The target is an HNH endonuclease from Aeromicrobium.

Target sequence: MSTTSRFSEETRAVILARAGYCCELCGRSSRIWSGWSVHHRRPARMGGDRRPETRGAANGVLLCGSGVDGCHGWIESHPAEARGKGLILRRDEIPAEVVVELKRGAVLLDDRGGFELAA

Starting minibinder: QRYYIDFVIKVENSEGKSYVLVSMGDKYYVFVADDGFPLAPLTKEEVKKFLKENGLDDAIVYVR

Predicted complex (target, then binder):
């Protein structure tokens, strides 16, 4: 991933704090797994994505596993279902405006690490 | 109901080691820059101890 699309250290930290160090999809604690990642809901392509929300906290979700196991692996092997949950966004979608279905419920995430239950 | 991050700060000790401190609710989250492994959530007293032990005394003012 290009540096223009990477989460800053501060943004990654607020995403991890929002998650409470648990996978946001299944709830598994990070202390049990070494393979954790912050998933970009709206993917950055090889050339990156200069739009500021690409690097905002609303675009990131903490997931256990890698591209082949855990919840991260599930997203890679089930893209249609992941899109239905708001975990994979179209290029024209703004992450803070799209509800995502997480273990804690359906939420709207904001770019500063907060969230609101969507009911 | 909305849930907010109370603060996020990046701090550096005298040895040049960087940390990110995040507060949300009654928990504190400490991250070593570039390490990738999160620490367990800390209580107020635990984070104060961590900051003192790691040469980050100036950051204690952020812990109410």
């Amino acid at each position: 991933m290009s540096t223009t699309s990477r989460f800053s250290e501060e943004t990654r930290a607020v995403i991890l704090a929002r998650a409470g160090y648990c996978c946001e999809l299944c709830g598994r604690s990070s202390r049990i797994w070494s393979g954790w990642s912050v998933h970009h809901r709206r993917p950055a392509r090889m050339g990156g994505d200069r739009r500021p929300e690409t690097r905002g906290a609303a675009n990131g979700v903490l997931l256990c596993g890698s591209g082949v196991d855990g919840c991260h692996g599930w997203i890679e092997s089930h893209p249609a279902e992941a899109r239905g949950k708001g975990l994979i966004l179209r290029r024209d979608e703004i992450p803070a405006e799209v509800v995502v279905e997480l273990k804690r419920g359906a939420v709207l995430l904001d770019d500063r690490g907060g969230f609101e239950l969507a009911a | 109901q909305r849930y907010y991050i109370d603060f996020v700060i990046k701090v550096e000790n005298s040895e040049g080691k960087s940390y990110v401190l995040v507060s949300m609710g009654d928990k504190y989250y400490v991250f070593v820059a570039d390490d990738g492994f999160p620490l367990a959530p800390l209580t107020k007293e635990e984070v104060k101890k961590f900051l003192k032990e790691n040469g980050l005394d100036d950051a204690i003012v952020y812990v109410r």

None of these binders has been made or assayed; all structures and outcomes are computed predictions.

## Mutant 1

Q: The binder's Lys10 forms a salt bridge with target Glu9, Val20 touches target Ala13, and Tyr29 covers target Ala17, Gly20 and Tyr21. Does binding survive K10E, V20A and Y29F intact?

A: No, predicted binding weakens sharply, leaving no reliable bound structure. Charge repulsion from target Glu9 and thinner packing over Ala13 could both contribute.

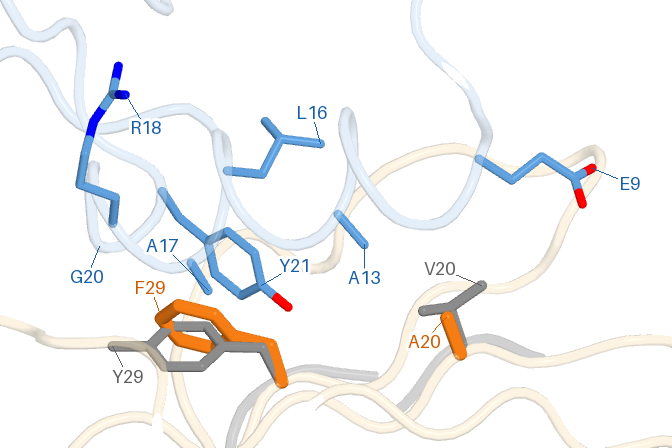
Y29F and V20A overlaid on the earlier pose near target Ala13, Ala17 and Tyr21, with old side chains gray, new ones orange and target residues blue. Each close-up shows one of several predicted models, with close polar atoms joined by dashes; the description keeps to bonds found in a majority of the models.

## Mutant 2

Q: The binder's Val8 meets target Glu10 and Val14, Met24 meets target Arg18 and Phe115, and Phe37 has no lasting contact. Should we expect V8K, M24L and F37W to help?

A: No, expect a steep decline. The binder's placement becomes uncertain, perhaps partly because lysine puts a charge against the target's hydrophobic Val14.

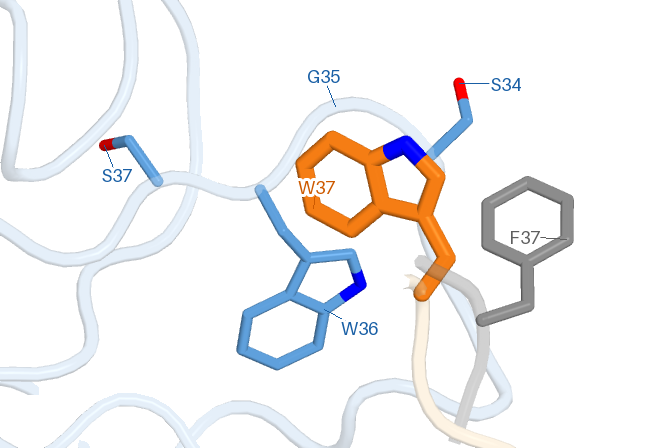
F37W near target Ser34, Gly35 and Trp36.

## Mutant 3

Q: The binder's Gln1 grazes target Phe115 through Leu117, while Val30's backbone hydrogen-bonds to target Tyr21, which binder Pro38 also touches. What is the expected outcome of Q1R, V30W and P38V?

A: Binding is likely much impaired, and no clear complex emerges. Tryptophan might disturb the strand that presents the backbone to target Tyr21.

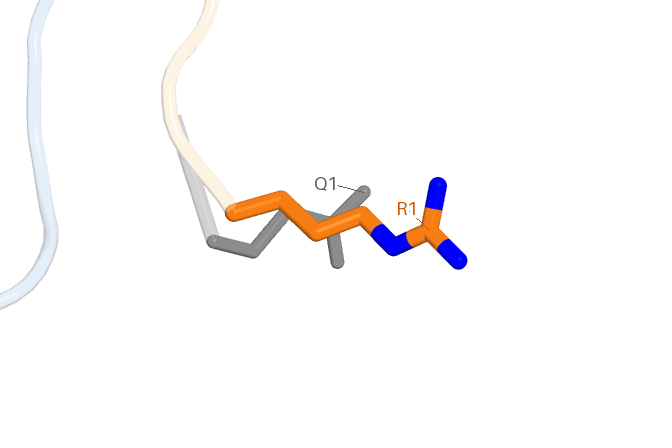
Q1R, with no target residue close enough to draw.

## Mutant 4

Q: The binder's Ile5 touches target Val14 and Gly113, Met24 touches target Arg18 and Phe115, and Ala40 brushes target Tyr21. What happens with I5W, M24A and A40L?

A: Predicted binding decreases greatly, with no settled orientation. Alanine may leave a hollow where methionine sat, while tryptophan may crowd its surroundings.

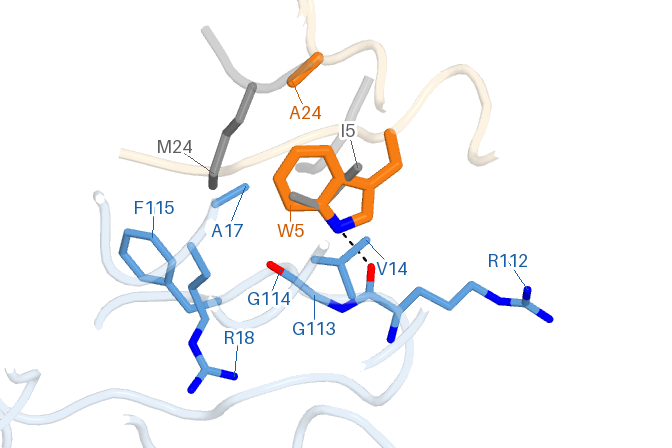
I5W and M24A near target Val14, Arg18 and Phe115.

## Mutant 5

Q: The binder's Tyr4 skims target Gly114, Val20 touches target Ala13, and Phe31 lies against target Ala13, Leu16 and Tyr21. Does binding survive Y4R, V20I and F31Y?

A: Yes, and it is predicted to improve, making this the best design so far. Binder Ile20 reaches target Glu9 and Glu10 as well as Ala13, Tyr31 keeps target Ala13 and Leu16 but leaves Tyr21, and Arg4 stays peripheral. Binder Pro38 also gains target Leu16 and Trp33. Isoleucine's extra carbon plausibly fills space along the target helix, though no single replacement can take the credit. All three carry forward.

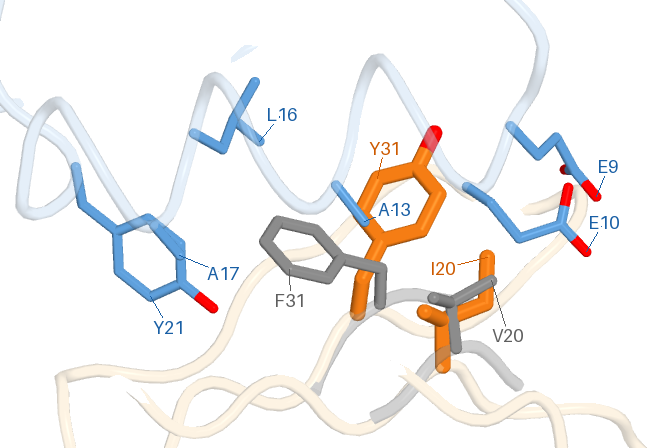
F31Y and V20I near target Glu9, Glu10, Ala13 and Leu16.

## Mutant 6

Q: The binder's Tyr29 covers target Ala17, Gly20 and Tyr21, Tyr31 covers target Ala13 and Leu16, and Gly36 makes no consistent contact. Should we expect improvement from Y29W, Y31F and G36S?

A: No, expect a large decline. Binder Trp29 loses target Gly20, Phe31 regains target Tyr21, and Ser36 stays unengaged. Binder Met24 leaves target Phe115, and Val30 loses its hydrogen bond to target Tyr21. The larger tryptophan ring may nudge the binder out of position.

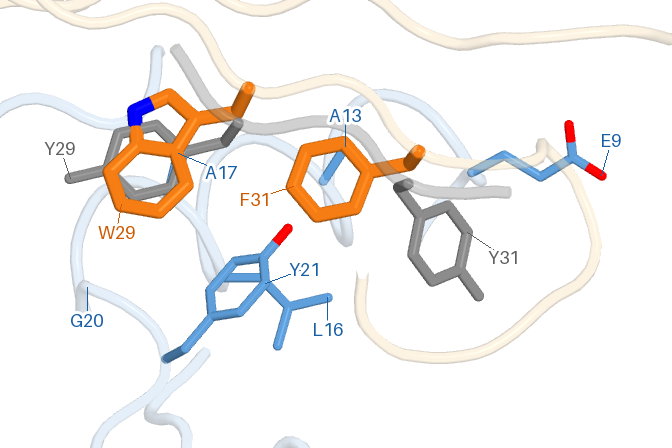
Y31F and Y29W near target Ala13, Ala17 and Tyr21.

## Mutant 7

Q: The binder's Ile20 rests on target Glu9, Glu10 and Ala13, Ala33 grazes target Glu9, and Pro38 meets target Leu16, Tyr21 and Trp33. How should I20T, A33L and P38K compare with the best design so far?

A: Likely far worse, with no dependable binding arrangement. Threonine and lysine bring polar groups to sites that seem to prefer hydrocarbon.

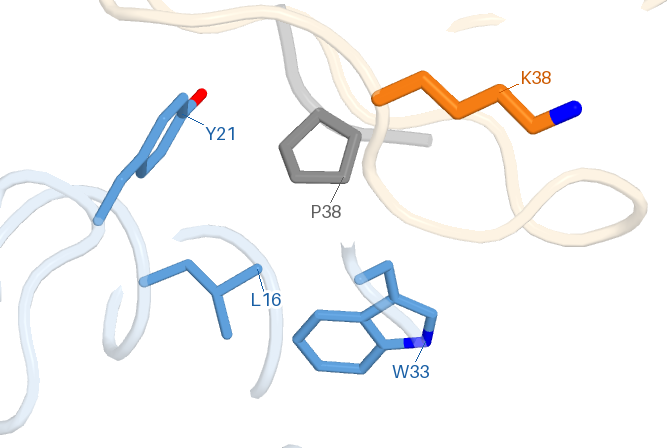
P38K near target Leu16, Tyr21 and Trp33.

## Mutant 8

Q: The binder's Tyr3 leans on target Phe115, their backbones hydrogen-bonded. Binder Val30's backbone bonds to target Tyr21, and Pro38 touches target Leu16, Tyr21 and Trp33. What happens with Y3V, V30T and P38S?

A: Computed binding drops steeply, and the complex is poorly defined. All three new residues can still make backbone hydrogen bonds, so lost side-chain packing or altered local shape seems a likelier cause.

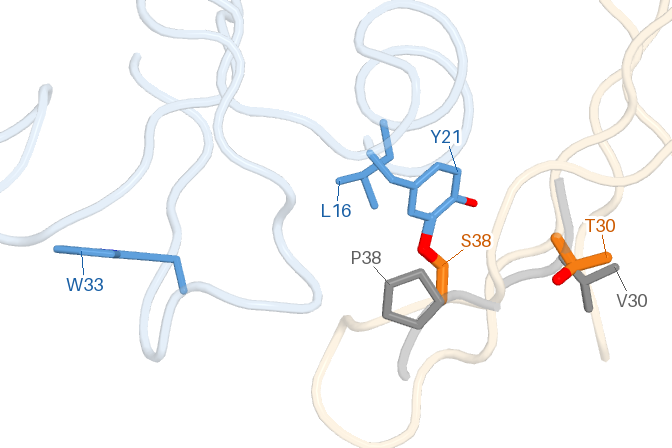
P38S and V30T near target Leu16, Tyr21 and Trp33.

## Mutant 9

Q: The binder's Ile5 contacts target Val14 and Gly113, Lys10 pairs with target Glu9, and Leu39 brushes target Tyr21. Does binding withstand I5Q, K10R and L39F?

A: No, it is predicted to weaken greatly, without a trustworthy placement. Arginine preserves the charge, but glutamine's amide may be costly to bury beside target Val14.

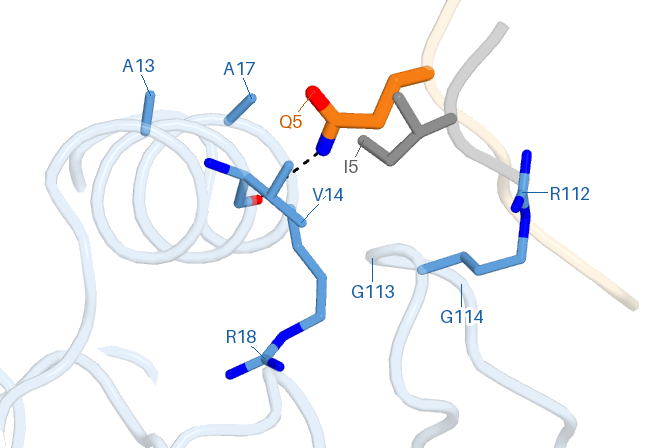
I5Q near target Val14, Arg18 and Gly113.

## Mutant 10

Q: The binder's Met24 touches target Arg18 and Phe115, Tyr31 touches target Ala13 and Leu16, and Pro41 touches target Tyr21. Should M24Y, Y31W and P41Y improve the binder?

A: No, expect a major decline. No convincing complex forms, possibly because three enlarged side chains overfill the interface.

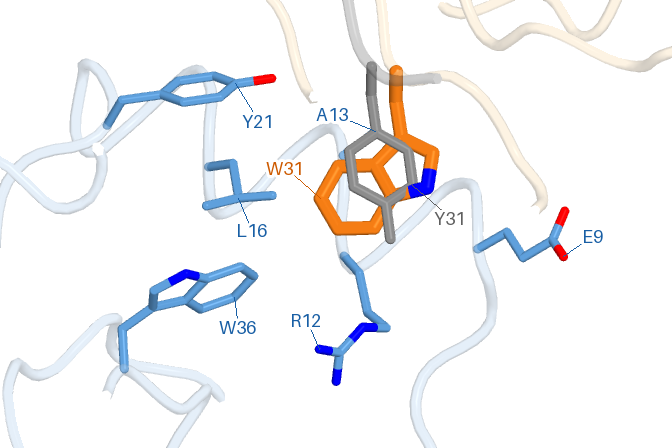
Y31W near target Arg12, Ala13 and Leu16.

## Mutant 11

Q: The binder's Gln1 grazes target Phe115 through Leu117, and Leu39 skims target Tyr21. Binder Asp34 has a backbone hydrogen bond with target Glu9, despite their like charges. What should we expect from Q1Y, D34E and L39M?

A: Binding is likely impaired. Binder Tyr1 gains a backbone hydrogen bond with target Leu117, but Glu34 disengages, Met39 stays marginal, and Pro38 loses target Leu16 and Trp33. The new bond at the chain's tip apparently cannot offset those losses.

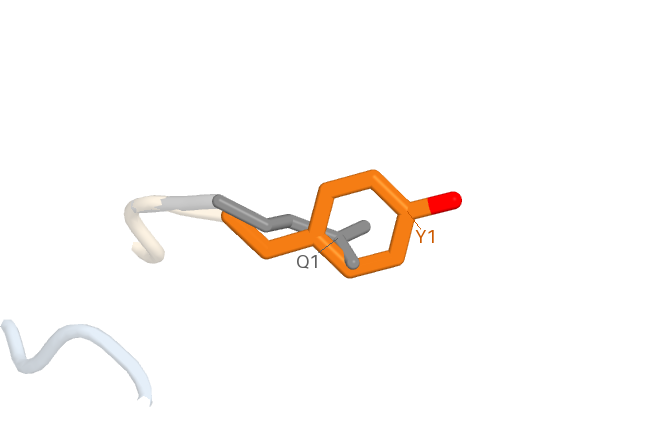
Q1Y, with no target residue within drawing range.

## Mutant 12

Q: The binder's Arg2 lightly touches target Phe115 and Glu116, Tyr3 holds target Phe115 through packing and a backbone hydrogen bond, and Val22 nestles against target Ala13, Val14 and Ala17. What happens with R2K, Y3H and V22F?

A: Modelled binding falls sharply, and the binder's position is unresolved. Alanines let a helix approach closely, so there may be no room for phenylalanine opposite them.

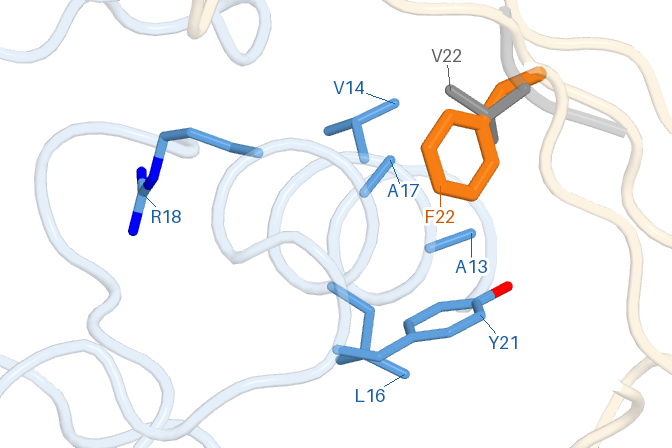
V22F overlaid on the earlier pose near target Ala13, Val14 and Ala17.

## Mutant 13

Q: The binder's Tyr3 holds target Phe115, Tyr29 covers target Ala17, Gly20 and Tyr21, and Tyr31 covers target Ala13 and Leu16. Does binding survive Y3I, Y29W and Y31S intact?

A: No, predicted binding is much weaker. Binder Ile3 and Trp29 keep their partners, but Ser31 only grazes the target. Also gone are binder Val30's hydrogen bond, Met24's contact with target Phe115 and Pro38's with target Leu16. Serine is probably too small to stand in for a ring, and tryptophan may again displace its neighbors.

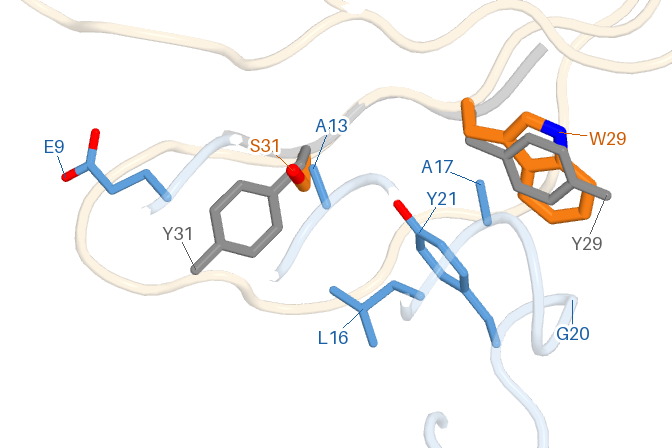
Y29W and Y31S near target Ala13, Leu16 and Tyr21.

## Mutant 14

Q: The binder's Tyr3 engages target Phe115, Ile20 meets target Glu9, Glu10 and Ala13, and Ala33 brushes target Glu9. Should we expect a gain from Y3H, I20D and A33W?

A: No, expect a severe decline, with no credible bound arrangement. Aspartate beside two target glutamates probably trades packing for repulsion.

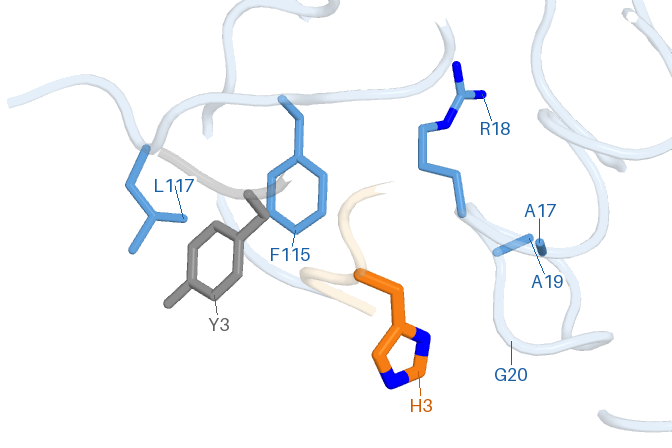
Y3H overlaid on the earlier pose near target Arg18, Phe115 and Leu117.

## Mutant 15

Q: The binder's Ile5 touches target Val14 and Gly113, Met24 touches target Arg18 and Phe115, and Pro38 touches target Leu16, Tyr21 and Trp33. What is the expected outcome of I5P, M24F and P38L?

A: Binding is likely improved, and all three replacements join the best design so far. Binder Phe24 adds target Ala17, while Leu38 keeps target Leu16 and Tyr21 and swaps Trp33 for Trp36. Binder Pro5 retains only target Gly113, and Lys10 loses its salt bridge.

Fuller hydrophobic packing may outweigh those losses, and proline may stiffen its loop, but their separate effects are unknown. Shape could matter too, since mutants carrying the similar M24Y or P38V fare poorly, albeit alongside other replacements.

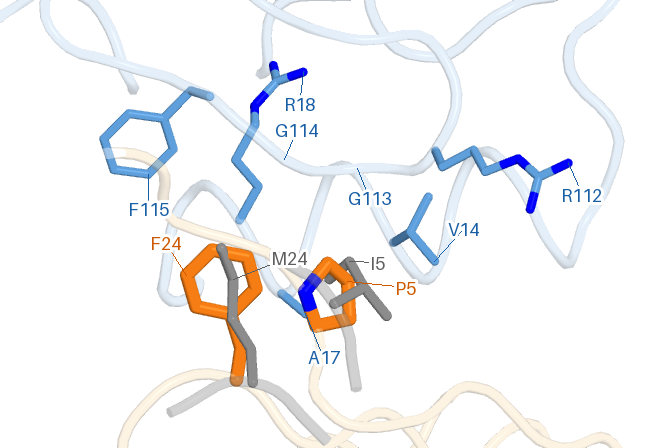
M24F and I5P near target Ala17, Arg18, Gly113 and Phe115.

## Mutant 16

Q: The binder's Tyr29 covers target Ala17, Gly20 and Tyr21, Asp34 now just brushes target Glu9, and Asp35 has no stable contact. What happens with Y29W, D34K and D35T?

A: Predicted binding decreases greatly. The new residues keep the old contact pattern and binder Lys10 regains its salt bridge, but Val30's hydrogen bond to target Tyr21 disappears. Every mutant containing Y29W loses this bond, which suggests, without proving, that tryptophan disrupts it.

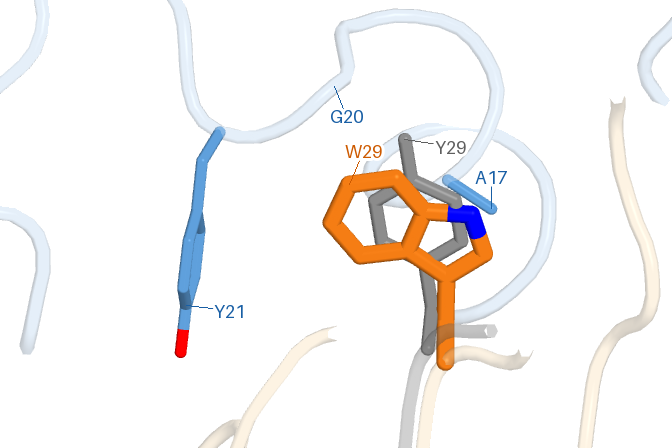
Y29W near target Ala17, Gly20 and Tyr21.

## What this target wants

The overall best is mutant 15, which carries Y4R, I5P, V20I, M24F, F31Y and P38L and is predicted to bind far better than the start, with a confidently modelled interface.

Final sequence: QRYRPDFVIKVENSEGKSYILVSFGDKYYVYVADDGFLLAPLTKEEVKKFLKENGLDDAIVYVR

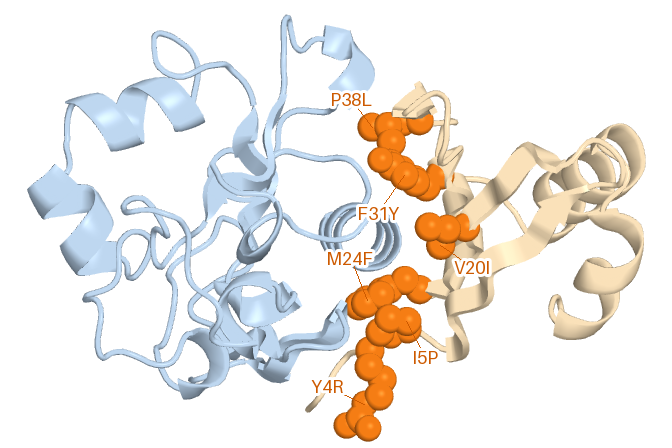
The whole final complex, with the target pale blue, the binder pale orange and side chains that differ from the start as orange spheres.

The predictions favor a hydrophobic sheet fitted against the target helix from Glu9 to Arg18. On the binder, that means compact valines at 8 and 22, isoleucine at 20, and aromatic rings at 24 and 31, with Phe24 bridging the helix and target Phe115.

They also favor anchors on either side. Binder Tyr29, Leu38 and Pro41 surround target Tyr21, which hydrogen-bonds to binder Val30's backbone. Near the binder's N-terminus, Tyr3 pairs backbones with target Phe115, Pro5 meets target Gly113, and positively charged Arg2 forms a salt bridge with target Glu116. The salt bridge to target Glu9 appears dispensable.

Because the replacements come in groups, the warnings are inferences. The predictions favor keeping polar or charged side chains out of binder positions 5, 8, 20 and 38, avoiding very small ones at 20, 24 and 31, and adding no bulk at 22 or 29.